A nanobody against a Sphingomonadales DUF3168 domain protein

A glutamate on a loop was the most distinctive residue of this site on the DUF3168 domain-containing protein from Sphingomonadales. Beside it lay strands bearing valines and an alanine, bordered by charged side chains. All structures and binding outcomes here were computed, with each verdict resting on a predicted interface and none on a measurement.

Target sequence: MSDAAQTVRTALVAALQGEPVLDGVAVYGADAPAGVLPRIEVGEPASSDWSTKSWQGRELRTAIVVRVAGGQSDRLAAMRAAAEQAGETLGRDLPGWRVVSALFLRSRTVEQKGIRALVVEHRIRVMEVA

Starting nanobody: EVQLVESGGGLVQPGGSLRLSCAASGRTDSIYTMAWFRQAPGQEREFVAGIELLLGDTLYADSVRGRFTNSRDNSKNTLYLQMNSLRAEDTAVYYCAARVVFRLQIQISPGSYNYWGQGTLVTVSS

The two are predicted to dock like this:
Amino acid sequence: MSDAAQTVRTALVAALQGEPVLDGVAVYGADAPAGVLPRIEVGEPASSDWSTKSWQGRELRTAIVVRVAGGQSDRLAAMRAAAEQAGETLGRDLPGWRVVSALFLRSRTVEQKGIRALVVEHRIRVMEVA
Amino acid sequence: EVQLVESGGGLVQPGGSLRLSCAASGRTDSIYTMAWFRQAPGQEREFVAGIELLLGDTLYADSVRGRFTNSRDNSKNTLYLQMNSLRAEDTAVYYCAARVVFRLQIQISPGSYNYWGQGTLVTVSS
């Protein structure tokens, strides 16, 4: 069976890559090269049990990081919406798993050394399917 | 391609204080989490304290909360561990570890960390 965390991570990358507002922005799910801006990274999800007696389920805490050069506030605002909405654009039927819910939790912005980073967190709950 | 060097270990009396440093070099822009682990003789490495470098969030083992504080300099290349109210149970080799795989939540398992320092010995005895 596919690992739920990696399956959801891959689906989030695909959802972001499909967003027209993100055209030309590199989206990484693993092995992101250093120094590329703008870029988006989808972190390795934290996973915990969300099963019932009848079904295996996983609760995933995901993070999406959007990095832009400092001073590009208009570009970041458009990218923020896509990143925050990634759970709504995420497909519900994934290989081996069904997405039961995808909840935006929060986003936070930090800026250091001329780079602005937006960190977006979701809680995604999935059930194993046959 | 990340190197970590710990310093600041030594002998200290119970109730005393000590400050450990971990200097990171190499591809430090790829580090997402830095943490301190410790290992007493005959024991597995255990998580002590960690800091997520993007947002600055911290996590402490229950045994050290309130006594130990993680911090970093403005460059984010050096991690410090301020250890106060030291106890005999704190005697161990302290290791600095770095994680270069992005996961926002601080991991407490040693296997989640990609790079390790060589360790610095802290001895707490009367």

Numbering runs sequentially along each chain, with no antibody scheme. At the start, the binder's CDR3 lay along that glutamate, the target's Glu44, while CDR2 covered the neighboring strands and CDR1 reached the target's Glu41. Each candidate carried binder mutations made on the running best.

The binder was changed by mutating leucine 54 to valine, and a large predicted impairment of binding followed. In CDR2, Leu54 had rested against the target's Val65, Val110 and Val119. The candidate could not be placed reliably, perhaps because a shorter, beta-branched side chain fitted this nonpolar patch poorly.

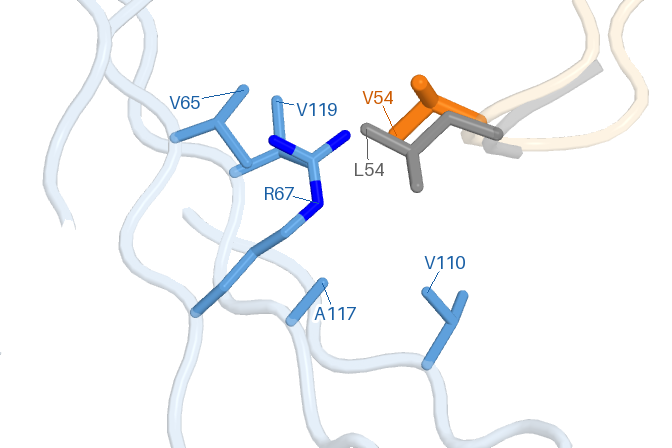
Leucine 54 to valine, overlaid on the earlier pose near the target's Val65, Val110 and Val119, with the old side chain gray, the new one orange and target residues blue. These views use one predicted model apiece and draw its polar contacts as dashes; some don't hold up in repeat predictions, and the text doesn't count them.

For arginine 99 to asparagine, the predicted change in binding was negligible. This CDR3 position lost its salt bridge to the target's Glu44, and the binder's Arg103 lost some contacts while its Phe102 gained the target's Val42. The bridge seemed dispensable, possibly because Arg103 still paired with Glu44.

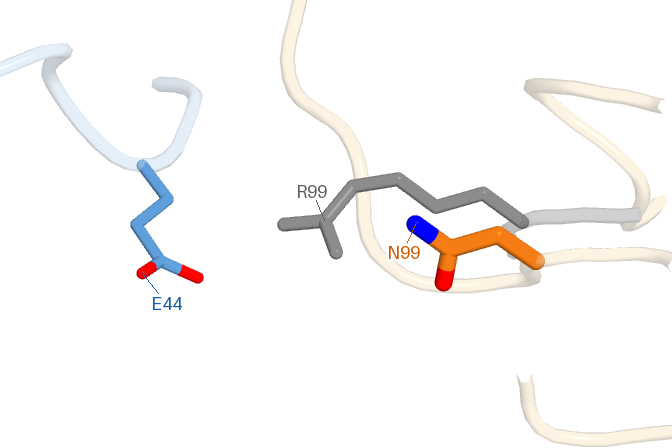
Arginine 99 to asparagine, with the target's Glu44.

Introducing phenylalanine 102 to leucine raised predicted binding greatly, and this candidate became the running best. The CDR3 residue kept its backbone hydrogen bond to the target's Glu44 and its contacts with Gly43 and Val65, trading Ala63 for Glu41. A smaller, flexible side chain may have settled more easily against the exposed backbone at Gly43.

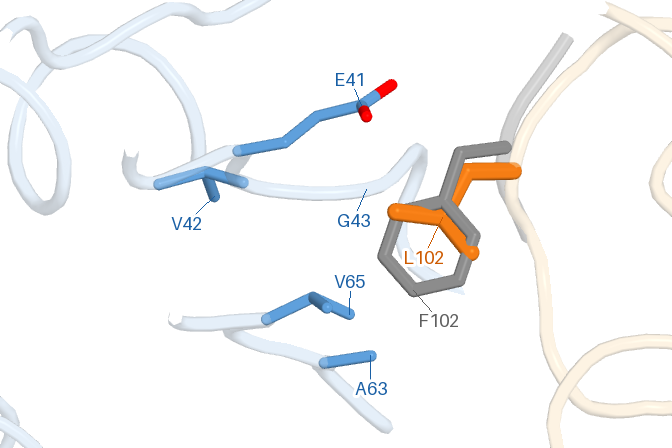
Phenylalanine 102 to leucine, with the target's Glu41, Gly43, Ala63 and Val65.

With aspartate 57 to alanine, leucine 102 to tyrosine and leucine 104 to isoleucine, affinity was estimated to be lower than that of the running best. CDR2 lost its salt bridge to the target's Arg108, and the binder changed pose. Its Tyr102 left the Glu44 backbone for the target's Val110 and Val119, while its Ile104 moved toward Gln112.

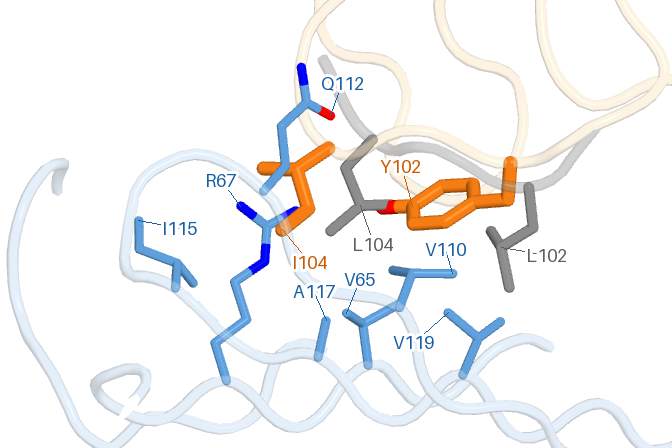
Leucine 102 to tyrosine and leucine 104 to isoleucine, with the old binder overlaid on the new pose near the target's Val110, Gln112 and Val119.

What isoleucine 106 to valine did to predicted binding was weaken it. Neither side chain at this CDR3 position touched the target consistently, so the contacts offered no explanation.

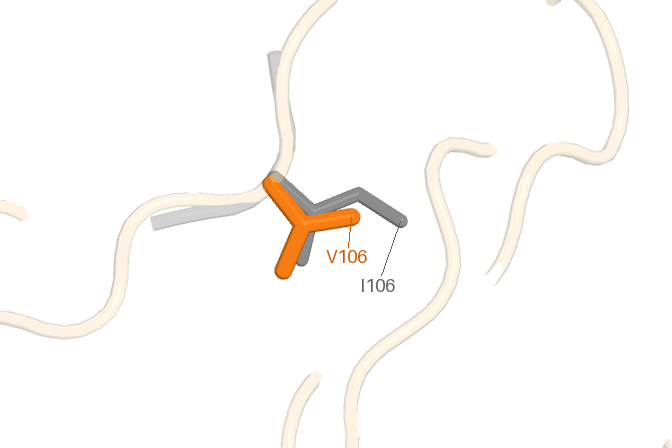
Isoleucine 106 to valine, with no target residue near enough to draw.

Together, arginine 27 to leucine, tyrosine 32 to serine and leucine 53 to lysine were very harmful to predicted binding. Position 27 made no lasting contact either way. The short serine lost Tyr32's hydrogen bond to the target's Glu41, and the lysine only grazed Gln112, where Leu53 had made a backbone hydrogen bond. Either loss could have contributed.

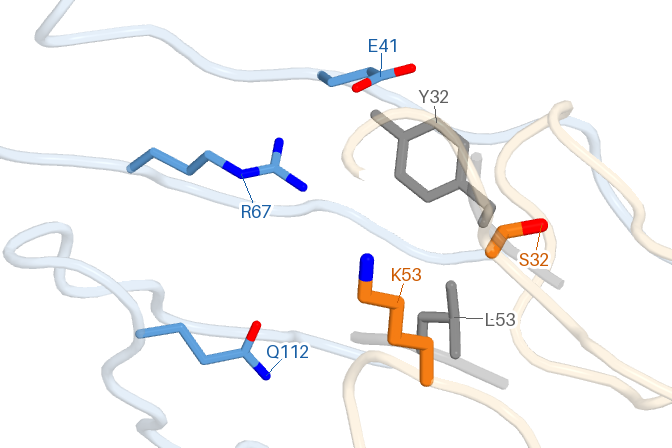
Tyrosine 32 to serine and leucine 53 to lysine, with the target's Glu41, Arg67 and Gln112.

Changing the binder's leucine 55 to isoleucine had no net effect on modelled binding, and the leucine stayed. Both isomers lay against the target's Arg108 and Val119, suggesting that this CDR2 position accepted either branching pattern.

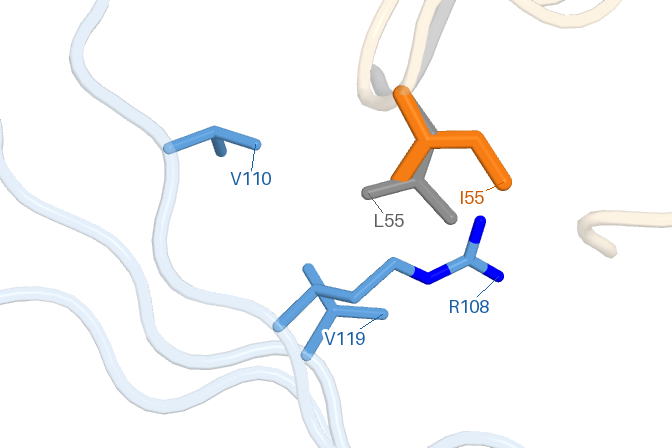
Leucine 55 to isoleucine, with the target's Arg108, Val110 and Val119.

For leucine 104 to histidine, the predicted change in binding was a steep decrease. In CDR3, Leu104 had covered the target's Ala63, Val119 and Glu121, whereas the candidate found no reliable placement. A polar ring probably suited this largely nonpolar spot poorly.

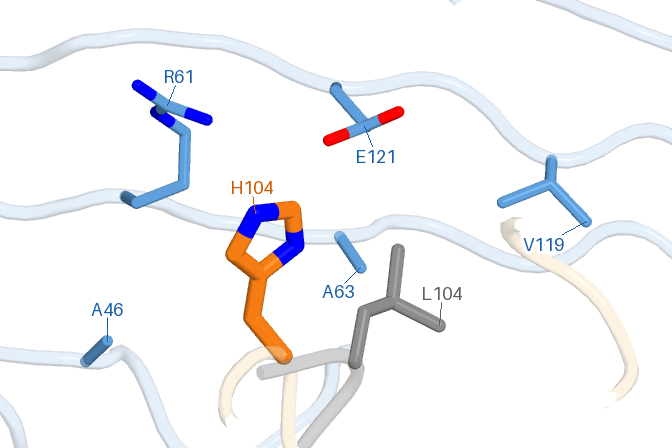
Leucine 104 to histidine, with the target's Ala63, Val119 and Glu121.

Introducing aspartate 29 to glutamate, tyrosine 32 to arginine and leucine 54 to phenylalanine lowered predicted binding sharply. The old residues had respectively brushed the target's Ala34, hydrogen bonded to Glu41, and touched Val65 and Val119. No dependable pose emerged to show what their replacements did.

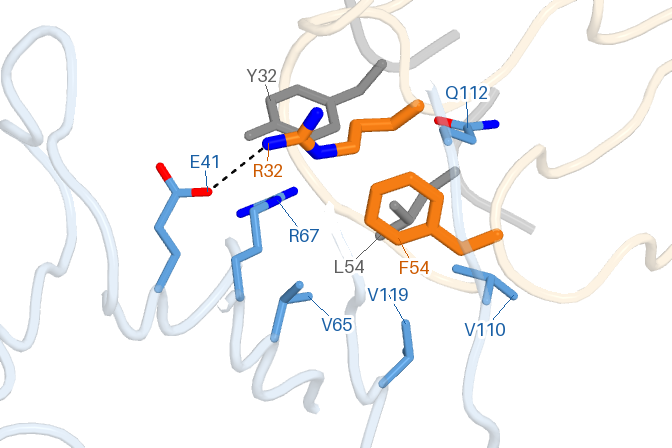
Tyrosine 32 to arginine and leucine 54 to phenylalanine, with the target's Glu41, Val65, Arg67 and Val119.

With leucine 54 to phenylalanine alone, affinity was estimated to be far below that of the running best. The pose was again uncertain, so this mutation could have accounted for the previous result. As both a smaller and a larger side chain fared badly, the spot by the target's Val65 and Val119 appeared to select for shape.

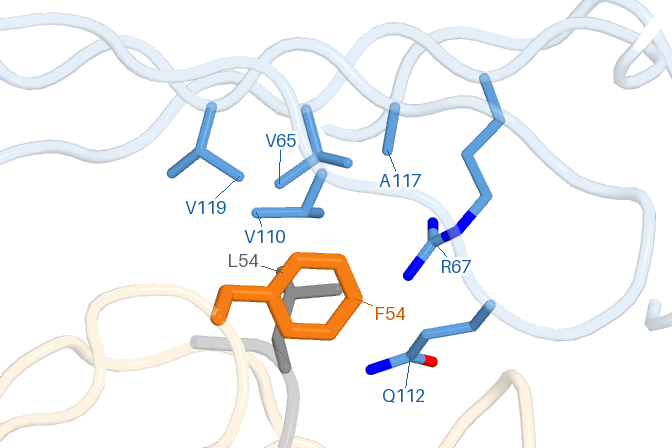
Leucine 54 to phenylalanine, with the target's Val65, Val110 and Val119.

What valine 100 to threonine, arginine 103 to glutamine and isoleucine 106 to valine did to predicted binding was strengthen it, and all three entered the running best. Position 103 gave up its salt bridge to the target's Glu44 and its contact with Ala46, but the glutamine hydrogen bonded to the backbone of both Glu44 and Pro45, as an amide readily can. The binder's Tyr32 also gained a hydrogen bond to the target's Arg67. Positions 100 and 106 stayed off the interface. No single mutation could be credited, and Val106 alone had been unfavorable.

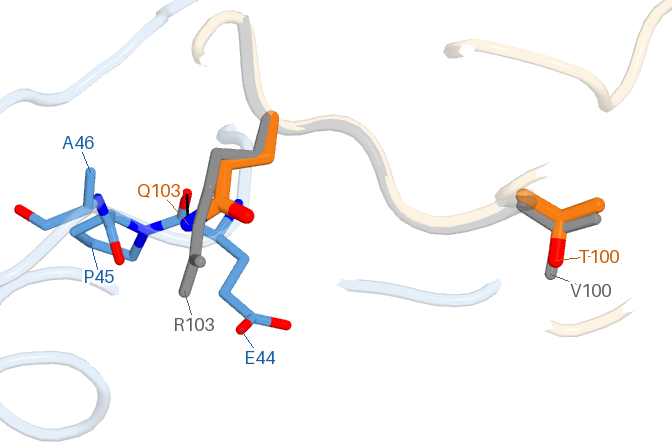
Arginine 103 to glutamine and valine 100 to threonine, with the target's Glu44, Pro45 and Ala46.

The combination of aspartate 29 to tryptophan, glutamine 103 to histidine and glutamine 105 to tryptophan was predicted to harm binding severely. In a different pose, the binder's Trp29 met the target's Arg61. Its His103 and Trp105 sat by the target's Gln112, away from the Glu44 to Ala46 stretch that the glutamines had held. The added bulk may not have fitted the earlier arrangement.

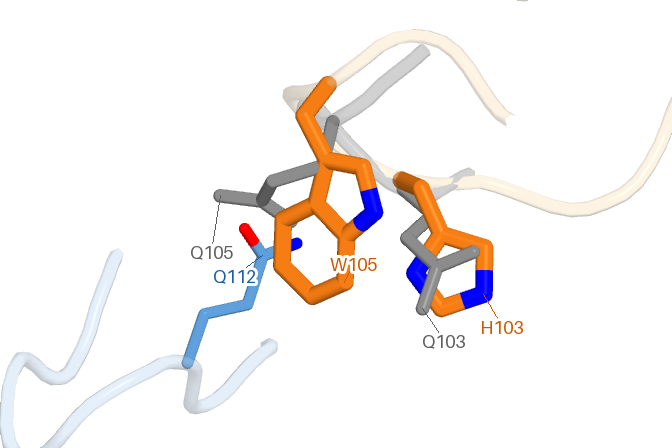
Glutamine 103 to histidine and glutamine 105 to tryptophan, with the old binder overlaid on the new pose near the target's Gln112.

The binder was changed by threonine 100 to valine, glutamine 103 to glycine and isoleucine 108 to valine, and predicted binding was badly impaired. Its positions 100 and 108 had no persistent target contacts. Glycine lost the hydrogen bonds to the target's Glu44 and Pro45 backbone and may have loosened CDR3, a plausible cause that was not isolated.

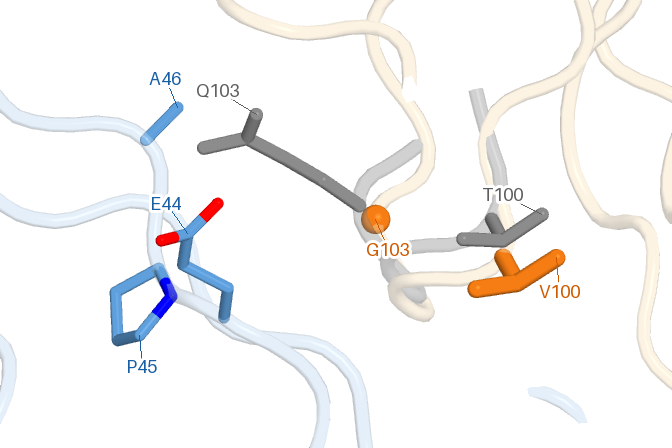
Glutamine 103 to glycine and threonine 100 to valine, with the target's Glu44, Pro45 and Ala46.

For leucine 104 to isoleucine alone, predicted binding showed little change, and the leucine stayed. Isoleucine covered the same Ala63, Val119 and Glu121 of the target, consistent with a preference for aliphatic side chains of this size.

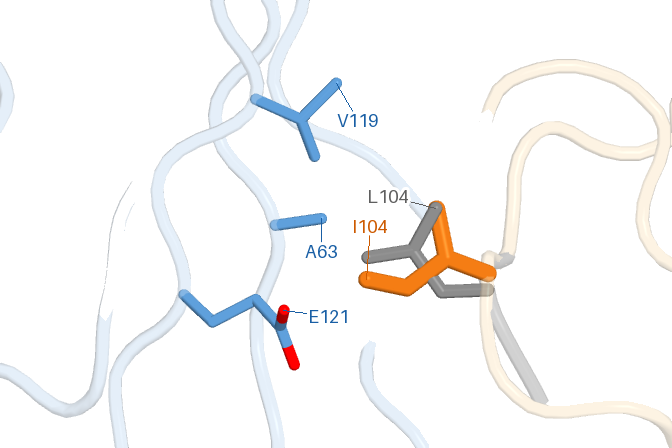
Leucine 104 to isoleucine, with the target's Ala63, Val119 and Glu121.

Introducing leucine 54 to isoleucine, leucine 102 to phenylalanine and glutamine 105 to glutamate lowered predicted binding. The binder's Leu54 had by now only skimmed the target, whereas Ile54 touched its Val65 and made a backbone hydrogen bond to Gln112. Phe102 added the target's Val42 and Ala63, and Glu105 stayed against Ala46, although Tyr32 lost its bond to Arg67. The extra contact did not pay, in keeping with the earlier preference for leucine at 102.

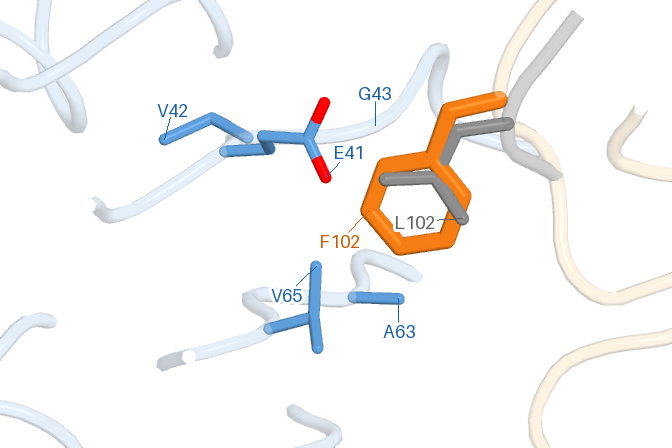
Leucine 102 to phenylalanine, with the target's Glu41, Val42, Gly43, Ala63 and Val65.

With leucine 54 to valine, arginine 99 to histidine and glutamine 105 to asparagine, estimated affinity was much lower than that of the running best. The pose shifted, with the binder's Val54 only brushing the target, its His99 lacking the salt bridge to Glu44, and its Asn105 leaving the target's Ala46 to hydrogen bond with Gln112. Valine at 54 was a likely contributor, given its earlier result.

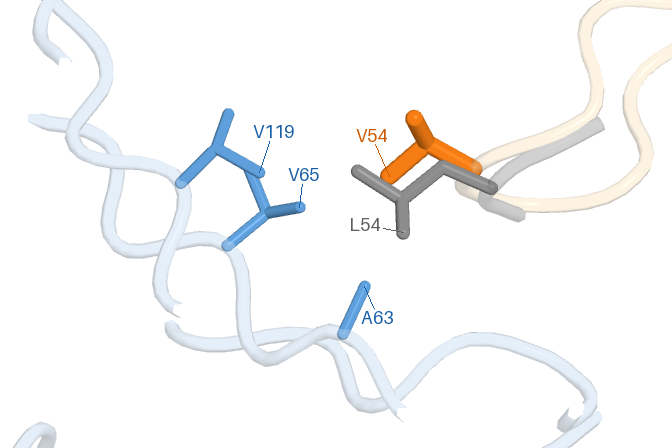
Leucine 54 to valine, with the old binder overlaid on the new pose near the target's Ala63, Val65 and Val119.

What arginine 27 to histidine, tyrosine 32 to tryptophan and leucine 54 to isoleucine did to predicted binding was weaken it. Position 27 lost a faint contact with the target's Ala34, and position 54 still touched only lightly. Tryptophan lay against the target's Glu41 and Arg67 without tyrosine's hydrogen bonds, hinting that the hydroxyl mattered.

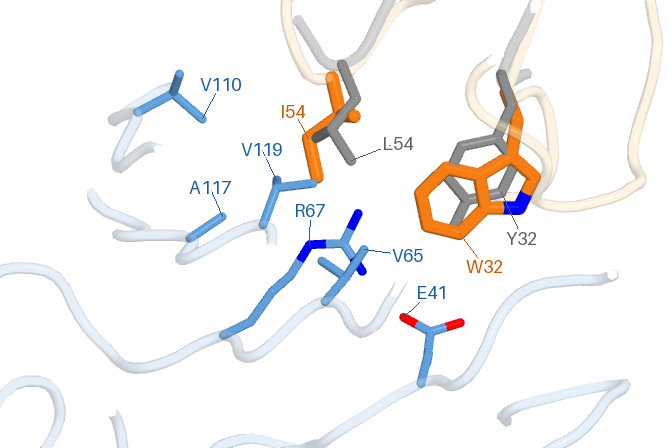
Tyrosine 32 to tryptophan and leucine 54 to isoleucine, with the target's Glu41, Val65, Arg67 and Val110.

The best design overall carried valine 100 to threonine, phenylalanine 102 to leucine, arginine 103 to glutamine and isoleucine 106 to valine. Its interface was modelled with confidence, and its predicted binding was far better than at the start.

Final nanobody: EVQLVESGGGLVQPGGSLRLSCAASGRTDSIYTMAWFRQAPGQEREFVAGIELLLGDTLYADSVRGRFTNSRDNSKNTLYLQMNSLRAEDTAVYYCAARTVLQLQVQISPGSYNYWGQGTLVTVSS

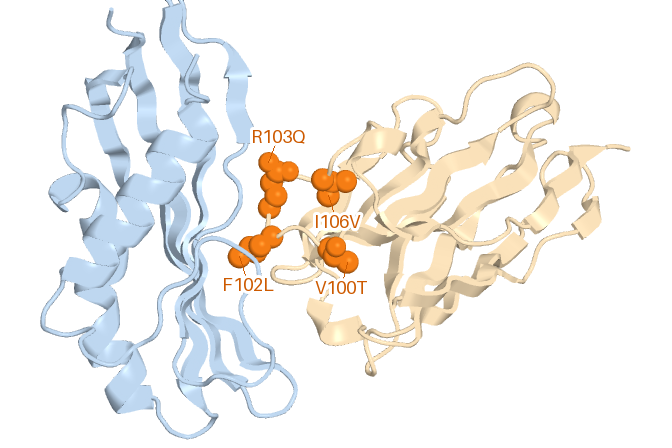
The final complex, with the target pale blue, the binder pale orange and side chains that differ from the start as orange spheres.

The predictions favored a CDR3 that followed the target's Glu44 loop through hydrogen bonds to its backbone. That meant leucine at binder position 102 and, in the best combination, glutamine at 103, flanked by Val101 against Glu44 and Gln105 against Ala46. The nonpolar strands favored leucine or isoleucine at binder positions 55 and 104, and leucine specifically at 54, light as its final contacts were. At the charged edges, the best design kept Tyr32 bonded to the target's Glu41 and Arg67, and Asp57 paired with Arg108, though neither was tested alone. The salt bridge from the binder's Arg99 looked optional while Arg103 was present.

The predictions argued against valine or phenylalanine at binder position 54, phenylalanine at 102 and histidine at 104. Less certainly, since these came only in combinations, they disfavored replacing Tyr32, putting tyrosine at 102, or putting glycine or histidine at 103.